Researcher: The target is a Fido domain-containing protein from Scardovia wiggsiae, with this sequence: MCIRPVVIDDEIQIDALVEDIARFHNDAIKIKGYAGSAAERDKRQLQEKQHLKTVLDNVFHPLFGTPLENRFKDAFAQLAHCMVIIAKDHIFLDGNKRTAVKCMSIWYNYGVNLDIDDPPDPEKNLIYKWIEGIVKKERTETELADYLRQHQTPADTNN

The starting minibinder is: MAKEKFRELEKEAKEAIKNNDEKKLEETLERIEKVAEEDKDSDQIKAIGKVMISHLKYEFKKAKQ

Folding the sequences together gives this model.
């Protein structure tokens, strides 16, 4: 099944996704890793969200008039790329891989349905292991995209 | 099961947005949240629900402009 890359060129919508991913991160780490004053914590969070916005603009926004289909074969390649960049780009002090796994939920809301479990234990989470293997250069982003594509399910009737 | 409920509730929410029915929308978003929290074994289901709520709120705000 061919699913085109998701295009988002509305900055208000990108900002909303930045907030969603920041929430994924907060849920994933459940730690008090940001020591310091309230101002210092606010500055770090702003920097993280600015970094996320740059990543999401790159993933969802056509650059210089170039269609996303020139950069991504399909939505699965796009999703794989997004997960890999979030896992590797050091946006957060900790929890980058766990945060990246939750990004599949964004594509669900654009009609990409995956029959893939997301257990909280990383040792049982196949997507977490895929991302870990890509970070270790044992697997490729293209292989992850193929895996996601193989585990798609038909969209329900309102895709 | 949760994903099927999300699709039905999303449909109801989009109908409420089309009709500019903010009360119905808020009631529907609360049901989406309840479905997302009922599945204690899947972080993905919780994440899907939160993104859907955020997206629907954005759509309503945009439709009012």
């Amino acid at each position: 099944m061919c699913i085109r890359p998701v295009v988002i060129d509305d900055e208000i919508q990108i900002d909303a996704l930045v907030e969603d991913i920041a929430r994924f991160h907060n849920d994933a780490i459940k730690i008090k890793g940001y020591a310091g004053s309230a101002a210092e914590r606010d500055k770090r969070q702003l920097q993280e969200k600015q970094h996320l916005k740059t990543v999401l603009d790159n993933v969802f926004h056509p650059l210089f008039g170039t269609p996303l289909e020139n950069r991504f074969k399909d939505a699965f390649a796009q999703l794989a790329h997004c997960m890999v960049i979030i896992a590797k780009d050091h946006i957060f002090l900790d929890g980058n891989k766990r945060t990246a796994v939750k990004c599949m939920s964004i594509w669900y809301n654009y009609g990409v349905n995956l029959d893939i479990d997301d257990p909280p234990d990383p040792e049982k989470n196949l997507i977490y292991k895929w991302i870990e293997g890509i970070v270790k250069k044992e697997r490729t982003e293209t292989e992850l995209a193929d895996y996601l594509r193989q585990h798609q399910t038909p969209a329900d009737t309102n895709n | 099961m949760a994903k099927e409920k999300f699709r039905e509730l999303e449909k109801e929410a989009k109908e409420a947005i089309k009709n500019n029915d903010e009360k119905k929308l808020e009631e529907t978003l609360e049901r989406i949240e309840k479905v997302a929290e009922e599945d204690k074994d899947s972080d993905q289901i919780k994440a899907i629900g939160k993104v859907m709520i955020s997206h629907l709120k954005y759509e309503f705000k945009k439709a009012k402009q």

Modeller: All structures and outcomes here come from computational prediction, not from measurement.

Researcher: What does K3T do? In the binder's first helix, K3 rests against target Y108 and hydrogen-bonds with it and the backbone of L114.

Modeller: The modelled interface deteriorates. The mutant cannot be placed reliably on the target, so its contacts are unknown, but threonine may be too short to reach lysine's partners.

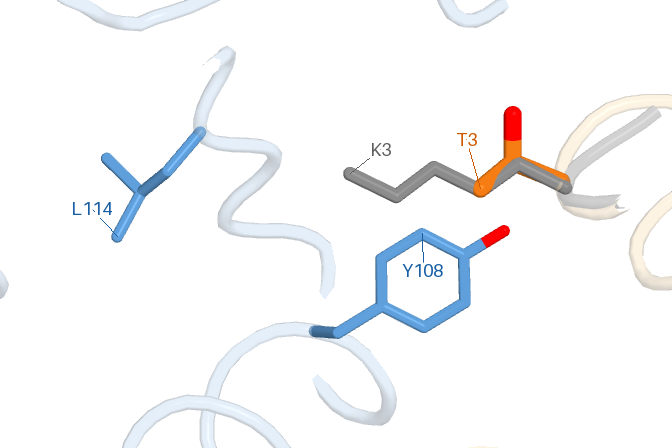
K3T beside target Y108 and L114, with the old side chain gray, the new one orange and target residues blue. These views use one predicted model apiece and draw its polar contacts as dashes; the text follows the consensus of the predictions, so the two can differ.

Researcher: And R7T? Binder R7, on the same helix, hydrogen-bonds to target Y108 and N113 and lies against Y108 and D156.

Modeller: Predicted affinity falls, again without a dependable placement. Those contacts may matter in this parent, or the beta-branched threonine may suit the helix poorly.

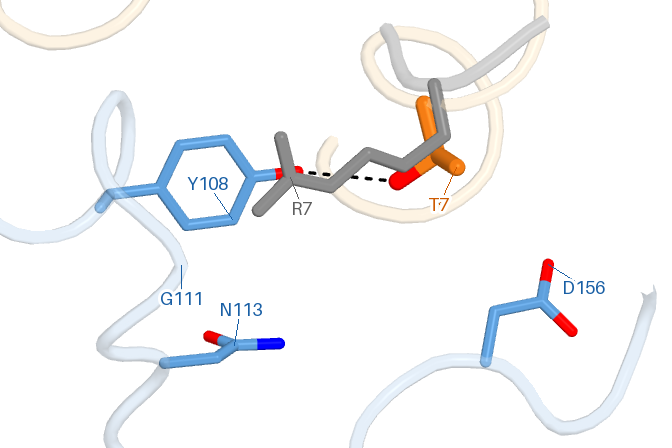
R7T with target Y108, N113 and D156.

Researcher: In the binder's third helix, K62 only grazes target D10. What about K62R?

Modeller: Predicted binding is about the same, so the parent stays. Arginine forms a salt bridge with D10, whose benefit may be offset by the cost of shedding water.

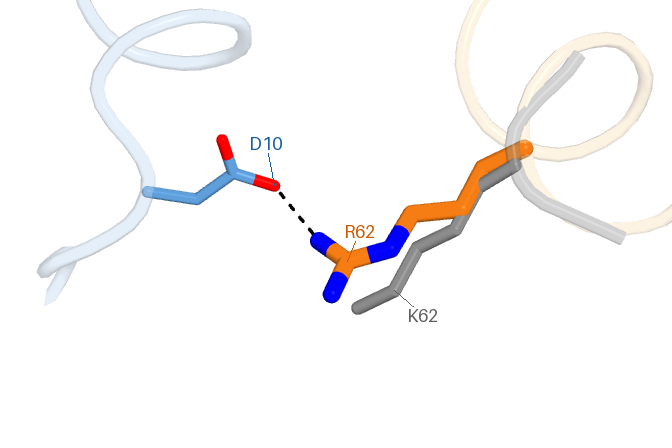
K62R beside target D10.

Researcher: Binder S54, also in the third helix, hydrogen-bonds to target D20. How does S54E fare?

Modeller: It is predicted to diminish binding. No trustworthy arrangement emerges, but a longer, negatively charged side chain would plausibly crowd and repel D20.

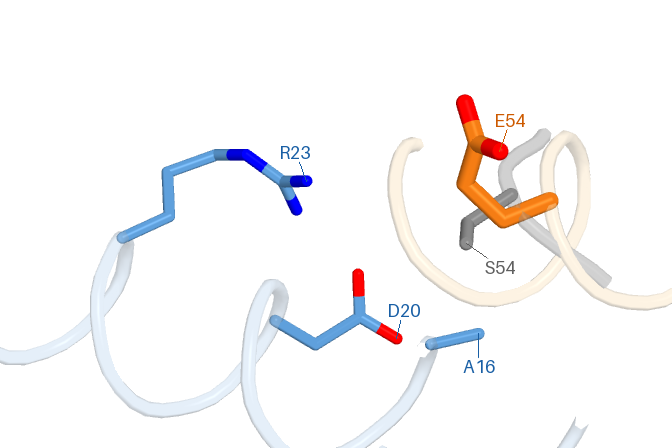
S54E with target A16, D20 and R23.

Researcher: M1S changes the binder's first residue, which sits in a loop and makes no lasting target contact. What happens?

Modeller: The modelled interface improves, and this mutant becomes the parent. Serine makes no lasting contact either, and binder K50 loses its salt bridge to target D27, so the contacts do not explain the gain.

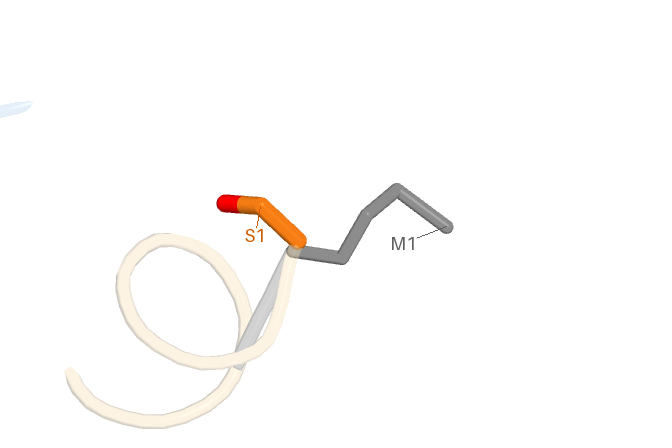
M1S, with no target residue near enough to draw.

Researcher: What of Y58V? Binder Y58, in the third helix, hydrogen-bonds to target D10 and sits against D10, I12 and Q13.

Modeller: Predicted affinity rises sharply, and the replacement is carried forward. Valine keeps the contacts with I12 and Q13, while binder K62 now settles against D10. Perhaps this patch prefers a nonpolar side chain, and holding the tyrosine hydroxyl there costs more than its hydrogen bond returns.

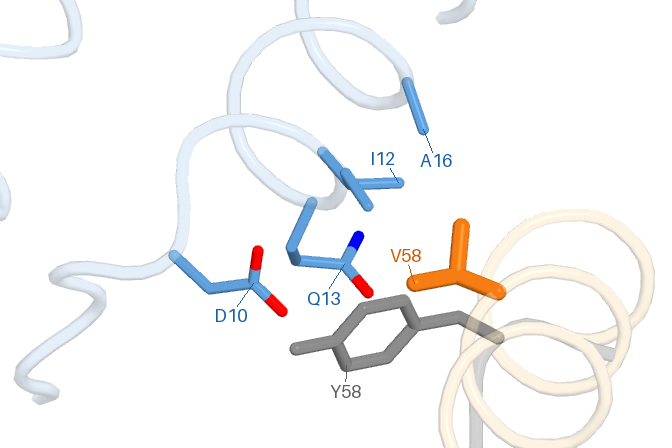
Y58V with target D10, I12, Q13 and A16.

Researcher: Binder D43, in the loop before the third helix, forms a salt bridge with target K102. What does D43P do?

Modeller: The modelled interface holds level, and the parent keeps aspartate. Proline only brushes target K102, D118 and P120. The salt bridge may contribute little, or a stiffer loop may compensate for its loss.

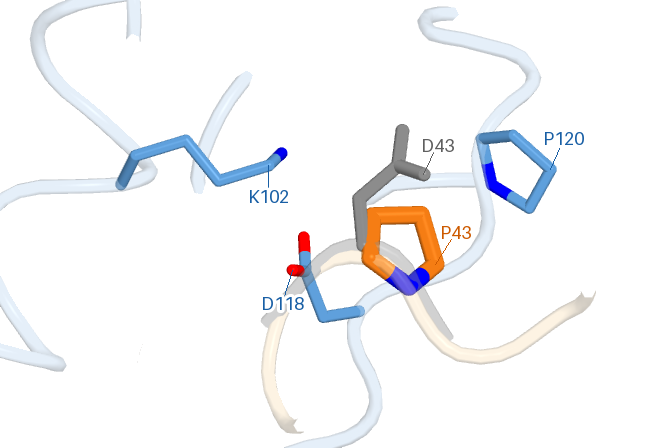
D43P near target K102, D118 and P120.

Researcher: And H55L? In the binder's third helix, H55 hydrogen-bonds to target Q13 and Y110 and leans on Y110.

Modeller: This replacement is predicted to boost binding and joins the parent. Leucine nestles against target L17, N109 and Y110. Hydrophobic contact with L17 and the tyrosine ring probably suits this site better than histidine's hydrogen bonds, which must compete with water.

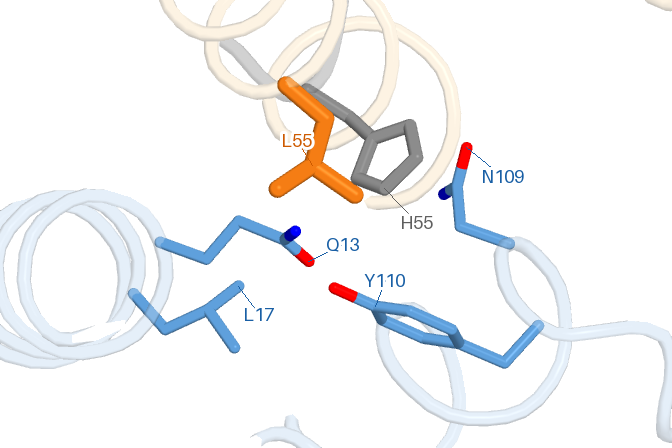
H55L with target Q13, L17, N109 and Y110.

Researcher: Binder E4, in the first helix, has no consistent partner on the target. How does E4T compare?

Modeller: There is no appreciable change in predicted affinity, so E4 stays. Threonine just skims target D156, which suggests a position at the margin of the interface.

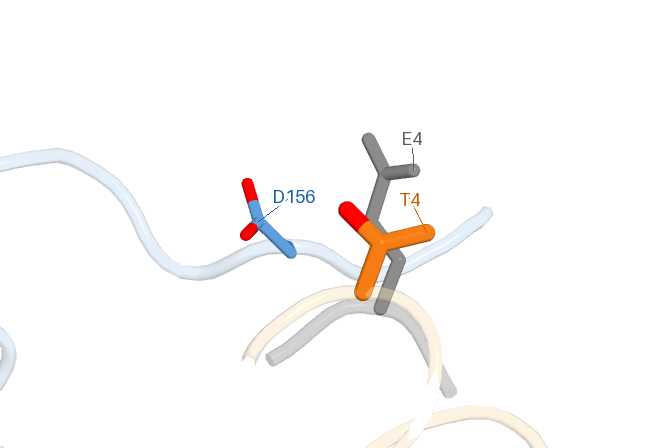
E4T beside target D156.

Researcher: The parent's V58 touches target I12 and Q13. What happens with V58F?

Modeller: Predicted binding is much the same, and valine remains. Phenylalanine reaches target D10 as well as I12 and Q13, while contacts shift around binder D43, Q44 and K50. Since a ring is tolerated, tyrosine's drawback may be its hydroxyl rather than its bulk, although the parent has also changed at position 55.

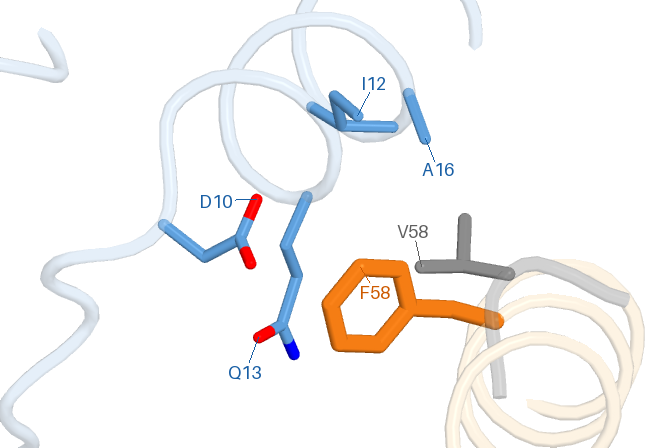
V58F with target D10, I12, Q13 and A16.

Researcher: Binder K50, in the third helix, now lies against target R23. What does K50Y do?

Modeller: Predicted affinity rises, making this mutant the parent. Tyrosine also lies against R23, and an aromatic ring is plausibly a better neighbour for arginine than another positive charge. Binder D43 also gains backbone hydrogen bonds with target K102 and D118, though it loses packing with K102 and approaches D118's like charge, so the effect may not be purely local.

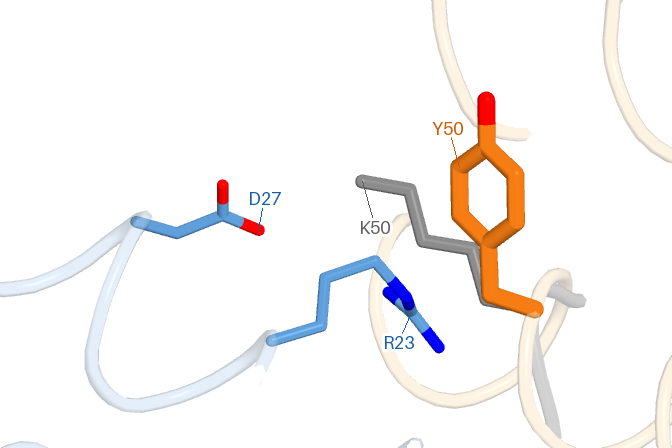
K50Y beside target R23 and D27.

Researcher: What about V51Q? Binder V51, midway along that helix, sits among target D20, F24, I106 and N109.

Modeller: The modelled interface deteriorates. Glutamine still touches D20, F24 and I106 and hydrogen-bonds to N109, while binder Q44 loses contact with target M104. Burying a polar amide beside the hydrophobic F24 and I106 probably costs more than the new bond repays.

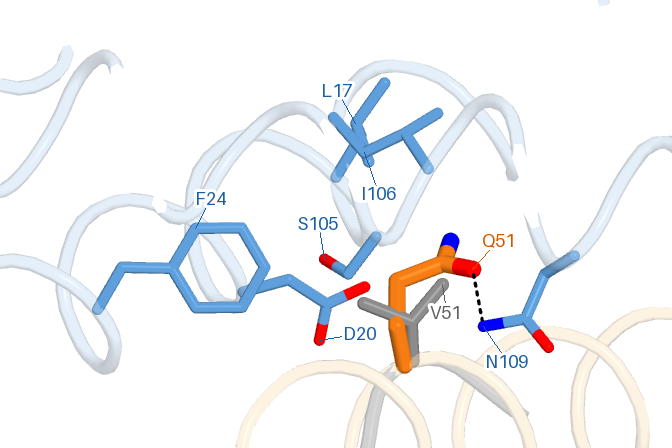
V51Q with target D20, F24, I106 and N109.

Researcher: Back at binder V58, against target I12 and Q13, how does V58I fare?

Modeller: It leaves predicted affinity about where it is, and the parent is unchanged. Isoleucine touches the same residues. Valine, isoleucine and phenylalanine perform alike, suggesting that nonpolar character matters more here than exact size.

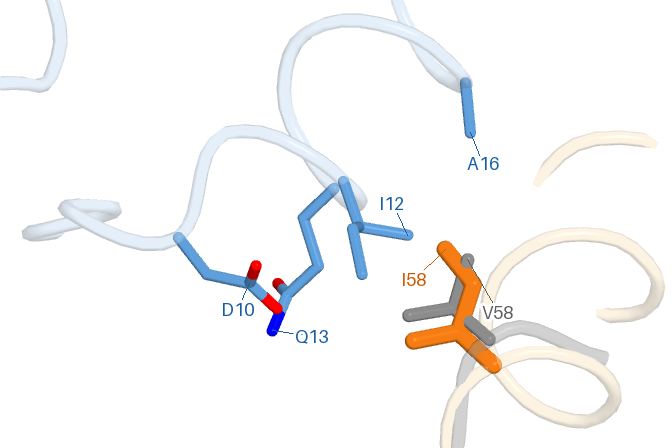
V58I with target D10, I12, Q13 and A16.

Researcher: In this parent, R7 rests on target D156 and forms a salt bridge with it. What does R7N do?

Modeller: The modelled interface is essentially unchanged, and R7 is retained. Asparagine makes only glancing contact with target Y108, D156 and N158, and binder Q44 loses touch with target M104. Arginine thus seems dispensable here. The result with R7T may reflect threonine's shape, or the different contacts R7 makes in the starting design.

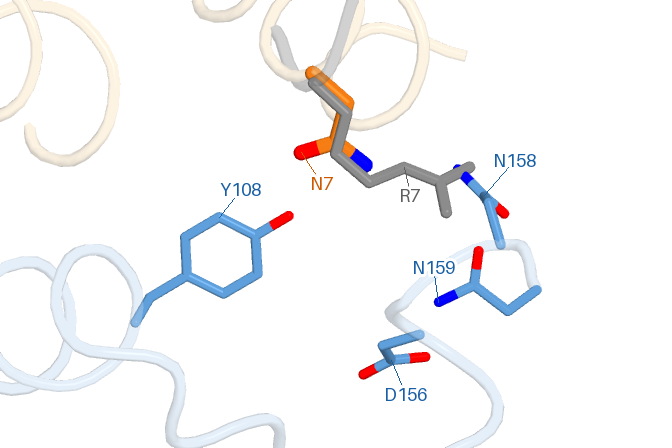
R7N near target Y108, D156 and N158.

Researcher: Binder M52, in the third helix, scarcely reaches target N109. And M52L?

Modeller: Predicted binding holds steady, so methionine stays. Leucine is just as loosely associated with N109, and binder Q44 again loses its contact with target M104. Neither side chain at position 52 appears to contribute much directly.

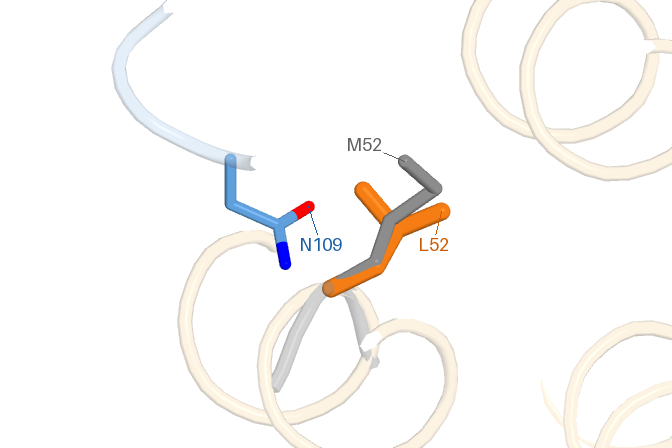
M52L beside target N109.

Researcher: What happens with Q44Y? At the start of the binder's third helix, Q44 hydrogen-bonds to the backbone of target V101 and S105, touches K102, M104 and D118, and bonds to D118 through its own backbone.

Modeller: Predicted affinity falls, so the parent keeps glutamine. Tyrosine lies against M104, S105 and D118 and keeps the backbone bond to D118, but the bonds to V101 and S105 disappear. Binder D43 also loses backbone hydrogen bonds, while binder K3 gains bonds to target N113 and L114. Glutamine's amide probably satisfies the target backbone in a way the bulky ring cannot.

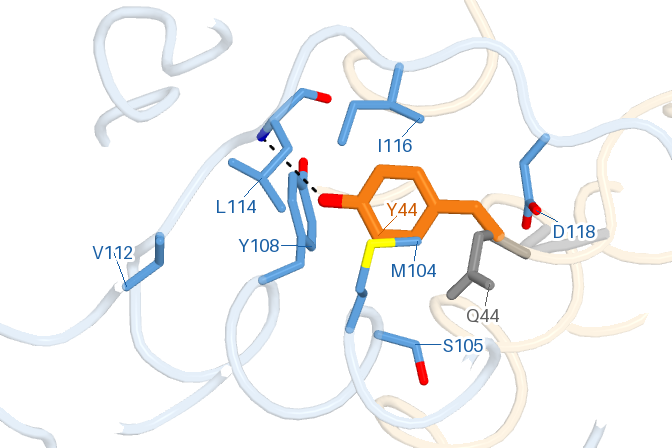
Q44Y with target M104, S105, L114 and D118.

Researcher: Which design ranks best overall?

Modeller: The one carrying M1S, K50Y, H55L and Y58V, whose modelled interface improves greatly on the start and is predicted with confidence. Its sequence is: SAKEKFRELEKEAKEAIKNNDEKKLEETLERIEKVAEEDKDSDQIKAIGYVMISLLKVEFKKAKQ

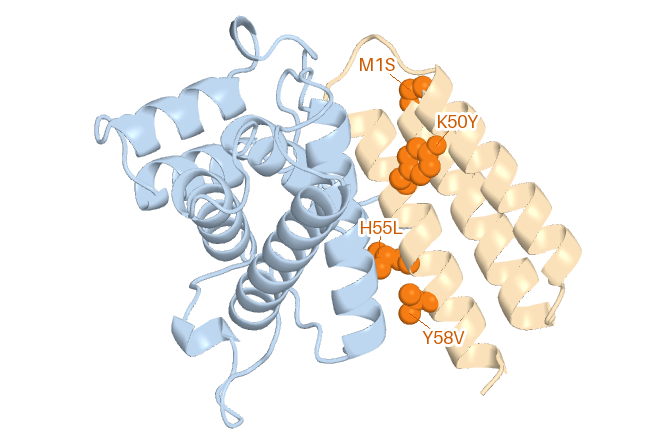
The final complex, with the target pale blue, the binder pale orange and side chains that differ from the start as orange spheres.

Researcher: What does this target want from a binder?

Modeller: The predictions favor a nonpolar face along the binder's third helix: V51 against target F24 and I106, L55 against target L17 and Y110, and valine, isoleucine or phenylalanine at 58 against target I12 and Q13. Beside target R23, they prefer tyrosine to lysine at binder position 50.

Around that face they favor particular polar side chains on the binder: Q44 bonding to the target backbone, a small S54 bonding to target D20, and a long K3 reaching target Y108. Binder positions 4, 43, 52 and 62 tolerate the replacements tried.

They disfavor glutamate at binder position 54, glutamine at 51, tyrosine at 44 or 58 and, at least in the starting design, threonine at 3 or 7. An added salt bridge or hydrogen bond does not by itself ensure higher predicted affinity.